Student: The target is the tyrosine specific protein phosphatases domain-containing protein from Geobacter hydrogenophilus.

Target sequence: MAGKDNFHIVTNGEAYRSAQMNGDELRRAIDSYRIKSIINLRGKEEGKWYTEETKISAENHVKHYDLALSADREPTREEMRSLMEIFRSAPRPVLIHCQAGADRSGLVAALWKVIVNKESKGEAGKQLSIMFGHLPVGPAAAMDRFFEGWQPELTKEAIPNA

Starting nanobody, numbered sequentially: QVQLVESGGGLVQPGGSLRLSCAASRSLFDFLSVGWYRQAPGKERESVASHDFLGSTKYADSVKGRFTISRDNAKNTVYLQMNSLKPEDTAVYYCTTADFLTGEQSWGQGTQVTVSS

Here is the predicted structure of the unmutated complex.
């Protein structure tokens, strides 16, 4: 496990994941990894962490995206649509974070690896593991259920038989 | 449900060009991975070209440099520009989509391309 921020490489030079960082931690991460955008999975809030995160983002010319996801249920179709648009537009490298950096960040990191990096679901699914603090039990198992059932690839199975 | 309608096939001489079109019935085209497959007589269906919603494209080695997939999301239409056509390109060409949000896949009924002198 990376230190106290649950900070990990998703794809070196392209995507990173973490728990919620304080201001000093966030500034160091932006500088050290040349972060160009942040994907905030906690969503907008009126709170000190959010105000500080958006301020630091603006000061460092880091694009900031808010998408409130739940760790306790599968993402909705609308949440997936929003996430796909963020994947399309977010300048790299990206930092993906939630509260603990384990469940929601794990799902989104797995989706990044399949959609953006074109990796297999098997390899990408490792982002949802105890190595990052994710346990596939209780409500958080919704992340695992969604990822297992999600099939984004074209298949050659076709039935317009002559 | 997504309906796909191909057009633009026909008979063409070697070295010629054709542009295939595929009209989709839904306005959610932006989150579709789209592609073209072909099936020649006596052969298995093979992928020709694909285009995901992020703009990433793939081509079969046999068509690379000669074929170009594109899409017009405003018109819900996918295109396959086929240049420098060869007799080996003779096949039924199928448009296909996969919805990245649901994984649902759809196929057109196909359009015949015949390259013959």
């Amino acid at each position: 496990m990376a230190g106290k921020d649950n900070f990990h490489i998703v794809t070196n030079g392209e995507a990173y994941r973490s728990a919620q960082m304080n201001g000093d931690e966030l500034r160091r991460a932006i500088d050290s990894y040349r972060i160009k955008s942040i994907i905030n999975l906690r969503g907008k809030e009126e709170g000190k962490w959010y105000t500080e995160e958006t301020k630091i983002s603006a000061e460092n010319h880091v694009k900031h995206y808010d998408l409130a996801l739940s760790a306790d249920r599968e993402p909705t179709r609308e949440e997936m649509r929003s996430l796909m648009e963020i994947f399309r537009s977010a300048p790299r490298p990206v930092l993906i974070h939630c509260q603990a950096g384990a469940d929601r960040s794990g799902l989104v990191a797995a989706l990044w690896k399949v959609i953006v990096n074109k990796e297999s679901k098997g390899e990408a699914g490792k982002q949802l593991s105890i190595m990052f603090g994710h346990l596939p039990v209780g409500p958080a198992a919704a992340m695992d259920r969604f990822f297992e059932g999600w099939q984004p690839e074209l298949t050659k199975e076709a039935i317009p038989n002559a | 449900q997504v309906q796909l309608v191909e057009s633009g096939g026909g008979l063409v001489q070697p070295g010629g060009s054709l542009r295939l079109s595929c009209a989709a019935s839904r306005s959610l085209f932006d989150f579709l991975s789209v592609g073209w497959y072909r099936q020649a007589p006596g052969k298995e269906r093979e992928s020709v070209a694909s285009h995901d919603f992020l703009g990433s494209t793939k081509y079969a080695d046999s068509v690379k440099g000669r074929f170009t997939i594109s899409r017009d999301n405003a018109k819900n239409t996918v295109y396959l520009q086929m240049n420098s056509l060869k007799p080996e390109d003779t096949a039924v060409y199928y448009c296909t989509t996969a919805d990245f949000l649901t994984g649902e896949q759809s196929w057109g009924q196909g359009t015949q391309v015949t390259v013959s002198s």

Tutor: All structures and outcomes here are computed, and none is confirmed by experiment.

Student: In the binder's CDR3, Asp99 forms a salt bridge with target Arg77, and Gln105 contacts target Leu154 and Thr155. Is Asp99Ala with Gln105Tyr beneficial, detrimental or neutral?

Tutor: Detrimental, by prediction, with no reliable pose. Losing the charge pair may contribute.

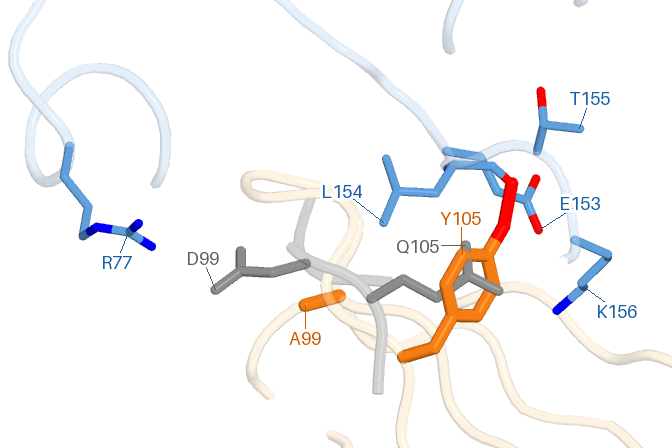
Asp99Ala and Gln105Tyr near target Arg77 and Thr155, with old side chains gray, new ones orange and target residues blue. Only one of the repeated predictions is pictured each time, with dashes for its possible hydrogen bonds; the text goes by what most predictions agree on, which may be fewer bonds.

Student: CDR2's Phe53 lies against target Met84 and Ile115, while CDR3's Gly103 grazes target Gln151. Does Phe53Ser with Gly103Asp bind more or less avidly?

Tutor: Less avidly, in a prediction that settles on no convincing pose. Serine probably offers that nonpolar patch too little.

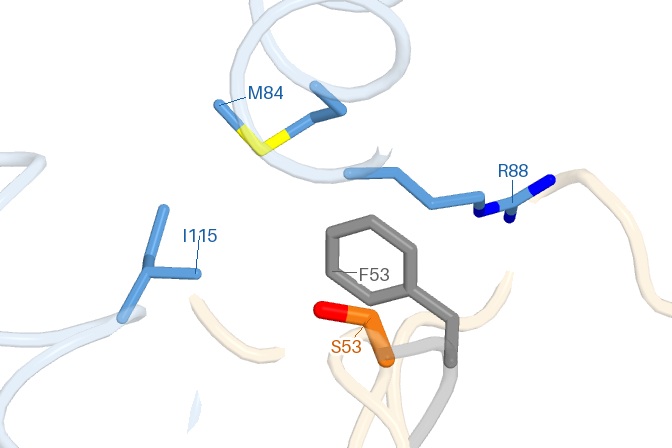
Phe53Ser, overlaid on the earlier pose, near target Met84, Arg88 and Ile115.

Student: CDR2's Ser56 brushes target Lys118, and CDR3's Leu101 rests on target Arg77, Met80 and Arg81. Does Ser56Trp with Leu101Arg strengthen binding?

Tutor: No, predicted binding weakens, and the pose is again uncertain. An arginine could be repelled by the target's arginines.

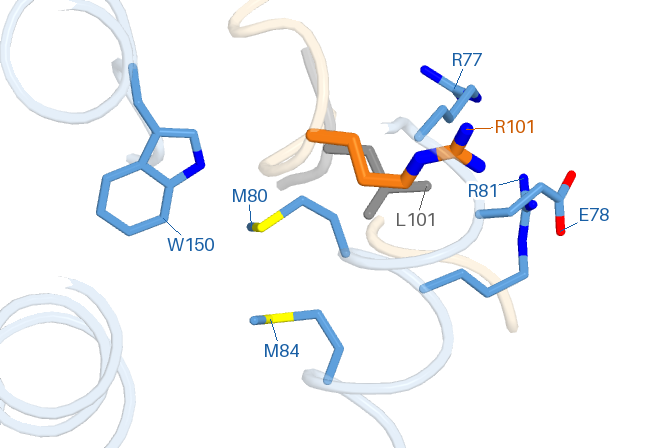
Leu101Arg, overlaid on the earlier pose, near target Arg77, Met80 and Arg81.

Student: Next, Ser56Asp beside target Lys118 comes with Phe100Leu, where the CDR3 ring touches target Pro152. Which label fits?

Tutor: Beneficial, as modelled, so this variant becomes the running best. Asp56 pairs with Lys118, while Leu100 reaches target Met84 and keeps the backbone hydrogen bond to target Trp150. Either could explain the gain.

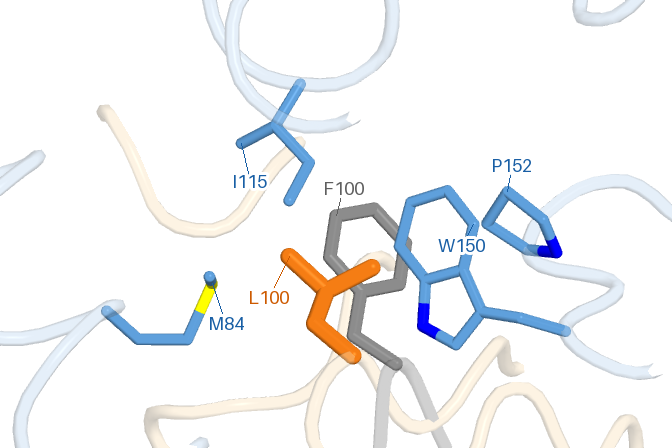
Phe100Leu among target Met84, Ile115, Trp150 and Pro152.

Student: Binder Asp52 and Asp56 now both pair with target Lys118. Is Asp52Asn with Asp56Leu more or less avid?

Tutor: Less avid, the prediction says. Asn52 only grazes target Ile115, and Leu56 leans on Lys118. Both salt bridges disappear, suggesting that this lysine wants an acidic partner.

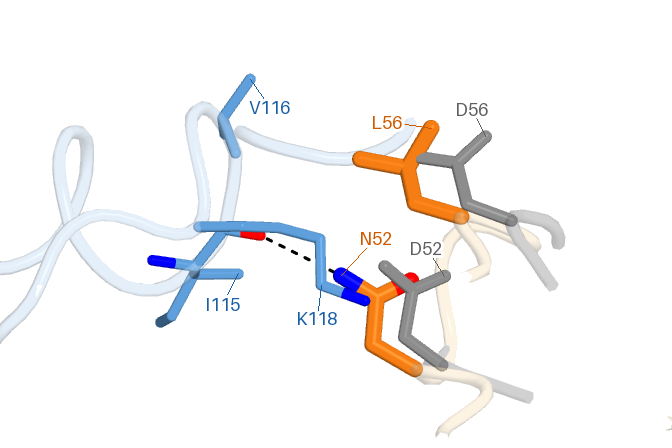
Asp52Asn and Asp56Leu near target Ile115 and Lys118.

Student: CDR3's Ala98 touches target Pro152, and Leu100 touches target Met84. Does Ala98Leu with Leu100Phe bring stronger binding?

Tutor: No, computed binding weakens. Leu98 spans target Pro152, Glu153 and Leu154, but Phe100 trades Met84 for target Ile115, and hydrogen bonds elsewhere are lost. The ring may fit less well than leucine.

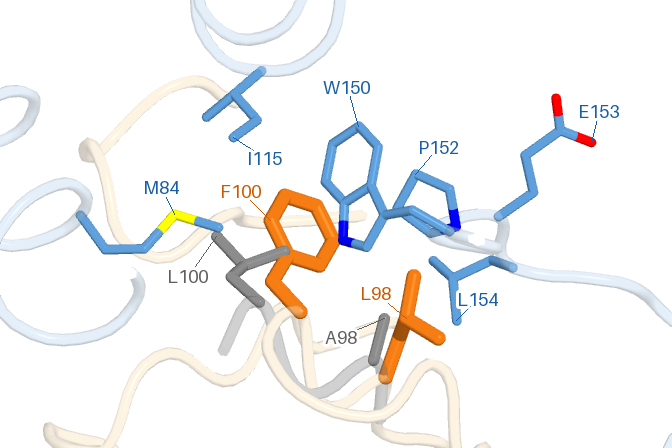
Ala98Leu and Leu100Phe near target Met84, Ile115 and Pro152.

Student: CDR2's Leu54 contacts target Arg88 and Val116, and Gln105 now hydrogen-bonds to the target backbone at Gln151 and Glu153. How would you label Leu54Ile with Gln105Tyr?

Tutor: Neutral in the prediction, so the running best stays. Ile54 makes little contact, while Tyr105 covers target Pro152 through Leu154 and bonds to the Pro152 backbone. These effects may cancel. Tyrosine seems tolerable here, which casts suspicion on Asp99Ala in the first variant.

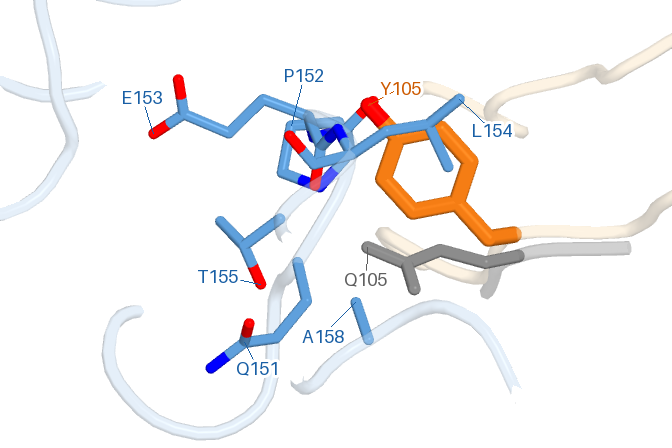
Gln105Tyr beside target Pro152, Glu153 and Leu154.

Student: CDR1's Phe31 lies on target Arg81, Met84 and Glu85, and CDR3's Thr97 skims target Leu154. Does Phe31Gln with Thr97Ile bind more or less avidly?

Tutor: Less avidly, as computed. Gln31 hydrogen-bonds to Arg81, and Ile97 finds no lasting contact. The new bonds may not repay the lost aromatic packing.

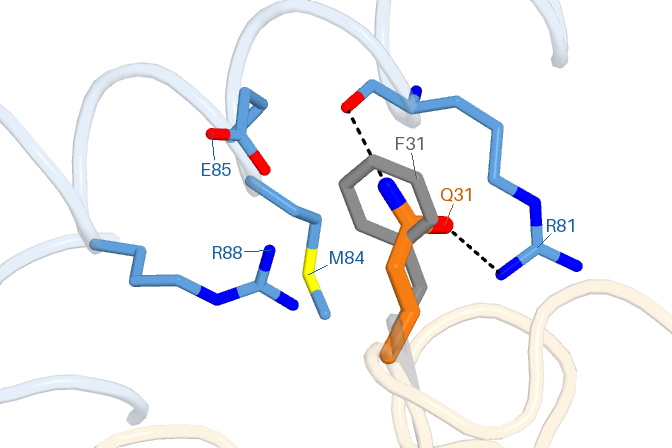
Phe31Gln near target Arg81, Met84 and Glu85.

Student: Phe53 sits against target Met84, Arg88 and Ile115, and Asp56 pairs with target Lys118. Does Phe53Asp with Asp56Glu strengthen binding?

Tutor: No, modelled binding weakens. Asp53 gains a salt bridge to Arg88 but gives up the packing, and Glu56 loses hold of Lys118. Matching charge alone appears insufficient.

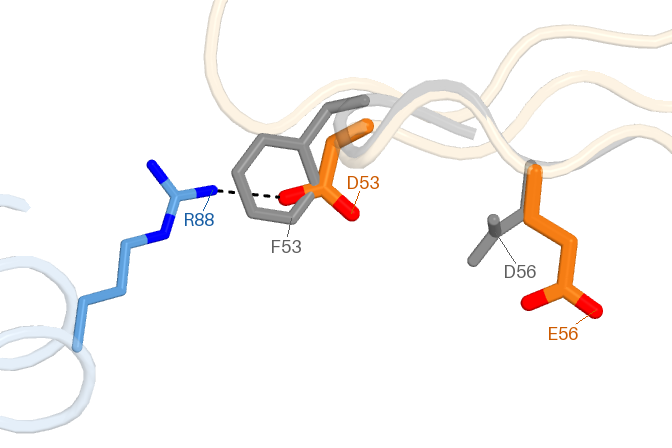
Phe53Asp and Asp56Glu, with the old binder overlaid on the new pose and target Arg88 drawn.

Student: Leu54 touches target Arg88 and Val116, and Gly103 shares a backbone hydrogen bond with target Gln151. What is the verdict on Leu54Lys with Gly103Asn?

Tutor: Detrimental, by prediction. Asn103 bonds to the target backbone at Gly149 and Gln151, but Lys54 makes only glancing contacts. A positive charge near target Lys118 may be unwelcome.

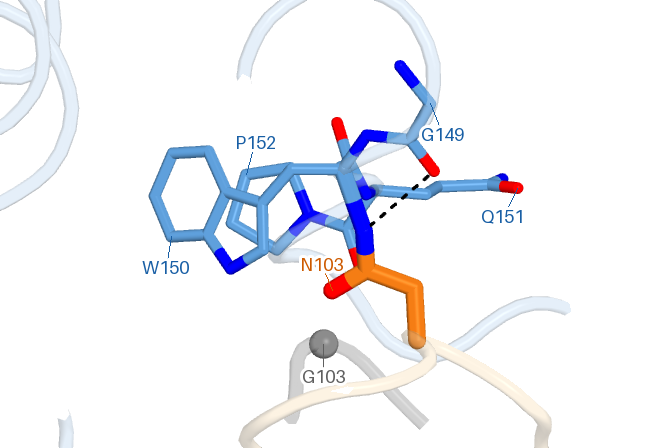
Gly103Asn beside target Gly149, Trp150 and Gln151.

Student: Leu101 contacts target Arg77, Met80, Arg81 and Met84, while Gly103 and Gln105 bond to the target backbone around Gln151. Are Leu101Phe, Gly103Asp and Gln105Val together more or less avid?

Tutor: Less avid in the prediction, and the pose shifts. Phe101 moves toward target Thr76 and Phe146. Asp103 and Val105 touch target Gln151 and Leu154, respectively, without the former hydrogen bonds, a loss that may matter.

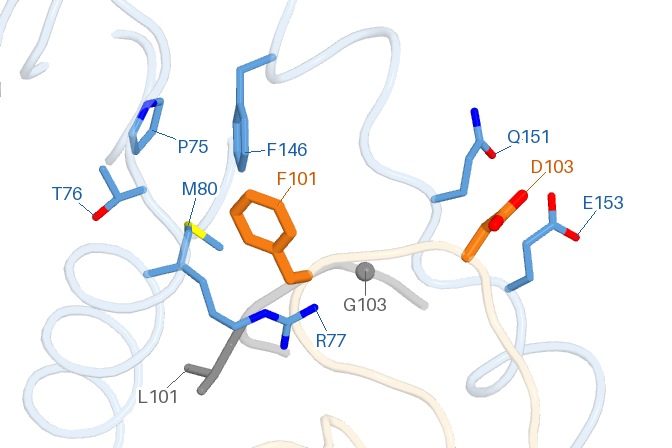
Leu101Phe and Gly103Asp near target Arg77, Met80, Phe146 and Gln151.

Student: Phe53 still meets target Met84, Arg88 and Ile115, and Gly103 bonds to target Gln151. Does Phe53Val with Gly103Thr bring stronger binding?

Tutor: Yes, much stronger predicted binding, making this the running best. Val53 keeps Met84 and forms a backbone hydrogen bond to Arg88. Thr103 bonds to the Gln151 backbone and nestles against target Trp150. Elsewhere, binder Asp30 gains a salt bridge to target Arg81. Valine stays nonpolar, unlike serine or aspartate, and threonine adds packing, but the credit cannot be divided.

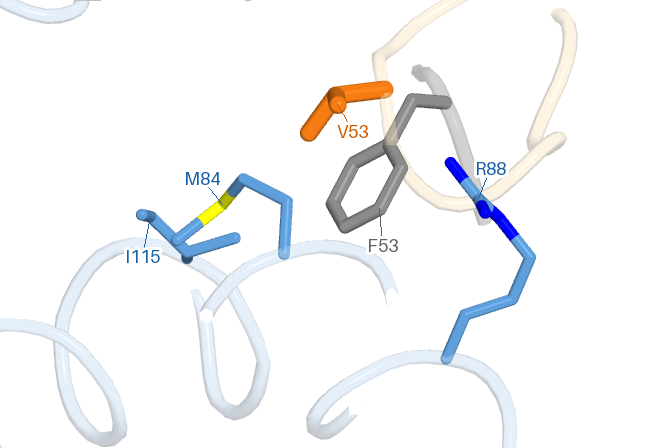
Phe53Val near target Met84, Arg88 and Ile115.

Student: In CDR1, Phe29 grazes target Arg81 and Leu32 rests on target Trp150 and Pro152. Ala98 now only skims target Leu154. Which label suits Phe29Ser, Leu32Tyr and Ala98Leu together?

Tutor: Beneficial, as modelled, and all three carry forward. Ser29 remains peripheral, Tyr32 extends to target Ile115, and Leu98 covers target Pro152 through Leu154. The larger side chains probably fill spare space. Ala98Leu also appeared in a weaker variant, so its companions seem to matter.

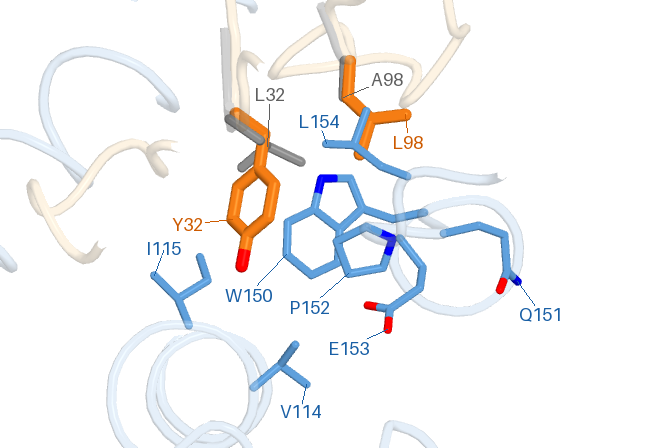
Leu32Tyr and Ala98Leu near target Ile115, Trp150, Pro152 and Leu154.

Student: CDR1's Asp30 bonds to target Arg77 and Arg81, and Leu100 sits against target Met80, Arg81 and Met84. Does Asp30Phe with Leu100Ile bind more or less avidly?

Tutor: Far less avidly, by prediction. Phe30 moves to target Arg88, Ile100 touches Met84 and target Pro152, and binder Tyr32 loses its packing. The missing salt bridge or isoleucine's different branching could unsettle the loops.

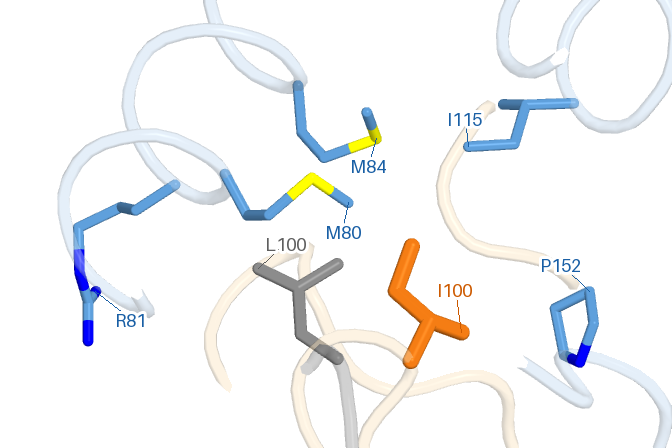
Leu100Ile near target Met80, Arg81, Met84 and Pro152.

Student: Ser29 brushes target Arg81, and Tyr32 contacts target Ile115, Trp150 and Pro152. Does Ser29Glu with Tyr32Arg strengthen binding?

Tutor: No, computed binding weakens. Glu29 forms no salt bridge, Arg32 loses Pro152, and the binder's framework loses contact with target Ile159. A ring probably suits this nonpolar patch better than a charge.

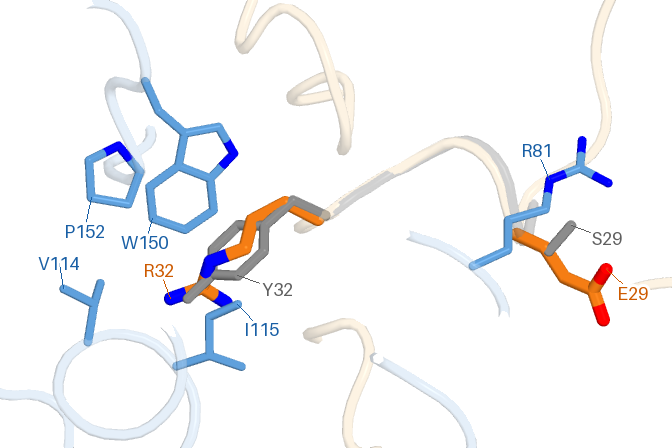
Ser29Glu and Tyr32Arg near target Arg81, Ile115, Trp150 and Pro152.

Student: Which design is best overall?

Tutor: The one carrying Phe29Ser, Leu32Tyr, Phe53Val, Ser56Asp, Ala98Leu, Phe100Leu and Gly103Thr. It is predicted to bind far better than the start, with a confidently modelled interface.

Final sequence: QVQLVESGGGLVQPGGSLRLSCAASRSLSDFYSVGWYRQAPGKERESVASHDVLGDTKYADSVKGRFTISRDNAKNTVYLQMNSLKPEDTAVYYCTTLDLLTTEQSWGQGTQVTVSS

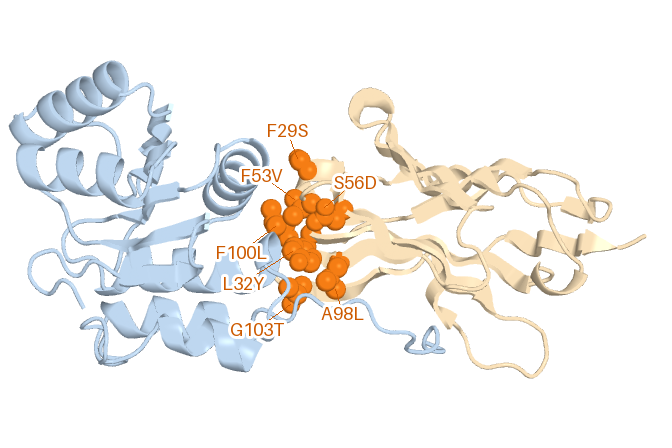
The final complex, with the target pale blue, the binder pale orange and substituted side chains as orange spheres.

Student: What does this target want from a binder?

Tutor: The predictions favor aspartates facing its positive residues: binder Asp30 at Arg81, Asp99 at Arg77, and Asp52 and Asp56 at Lys118. They favor aliphatic binder side chains, Val53, Leu54, Leu100 and Leu101, against the target's helices around Met84, Val116 and Arg77. Along the target's stretch from Trp150 to Leu154, they favor packing by binder Tyr32 and Leu98, plus a small hydrogen-bonding residue such as Thr103. Binder framework residues Tyr37, Arg45 and Trp107 hold the region around target Lys156.

They discourage removing those aspartates, putting positive charge at binder positions 32, 54 or 101, making 53 polar, or replacing Leu100 with phenylalanine or isoleucine. Since substitutions always came in groups, each of these preferences is an inference.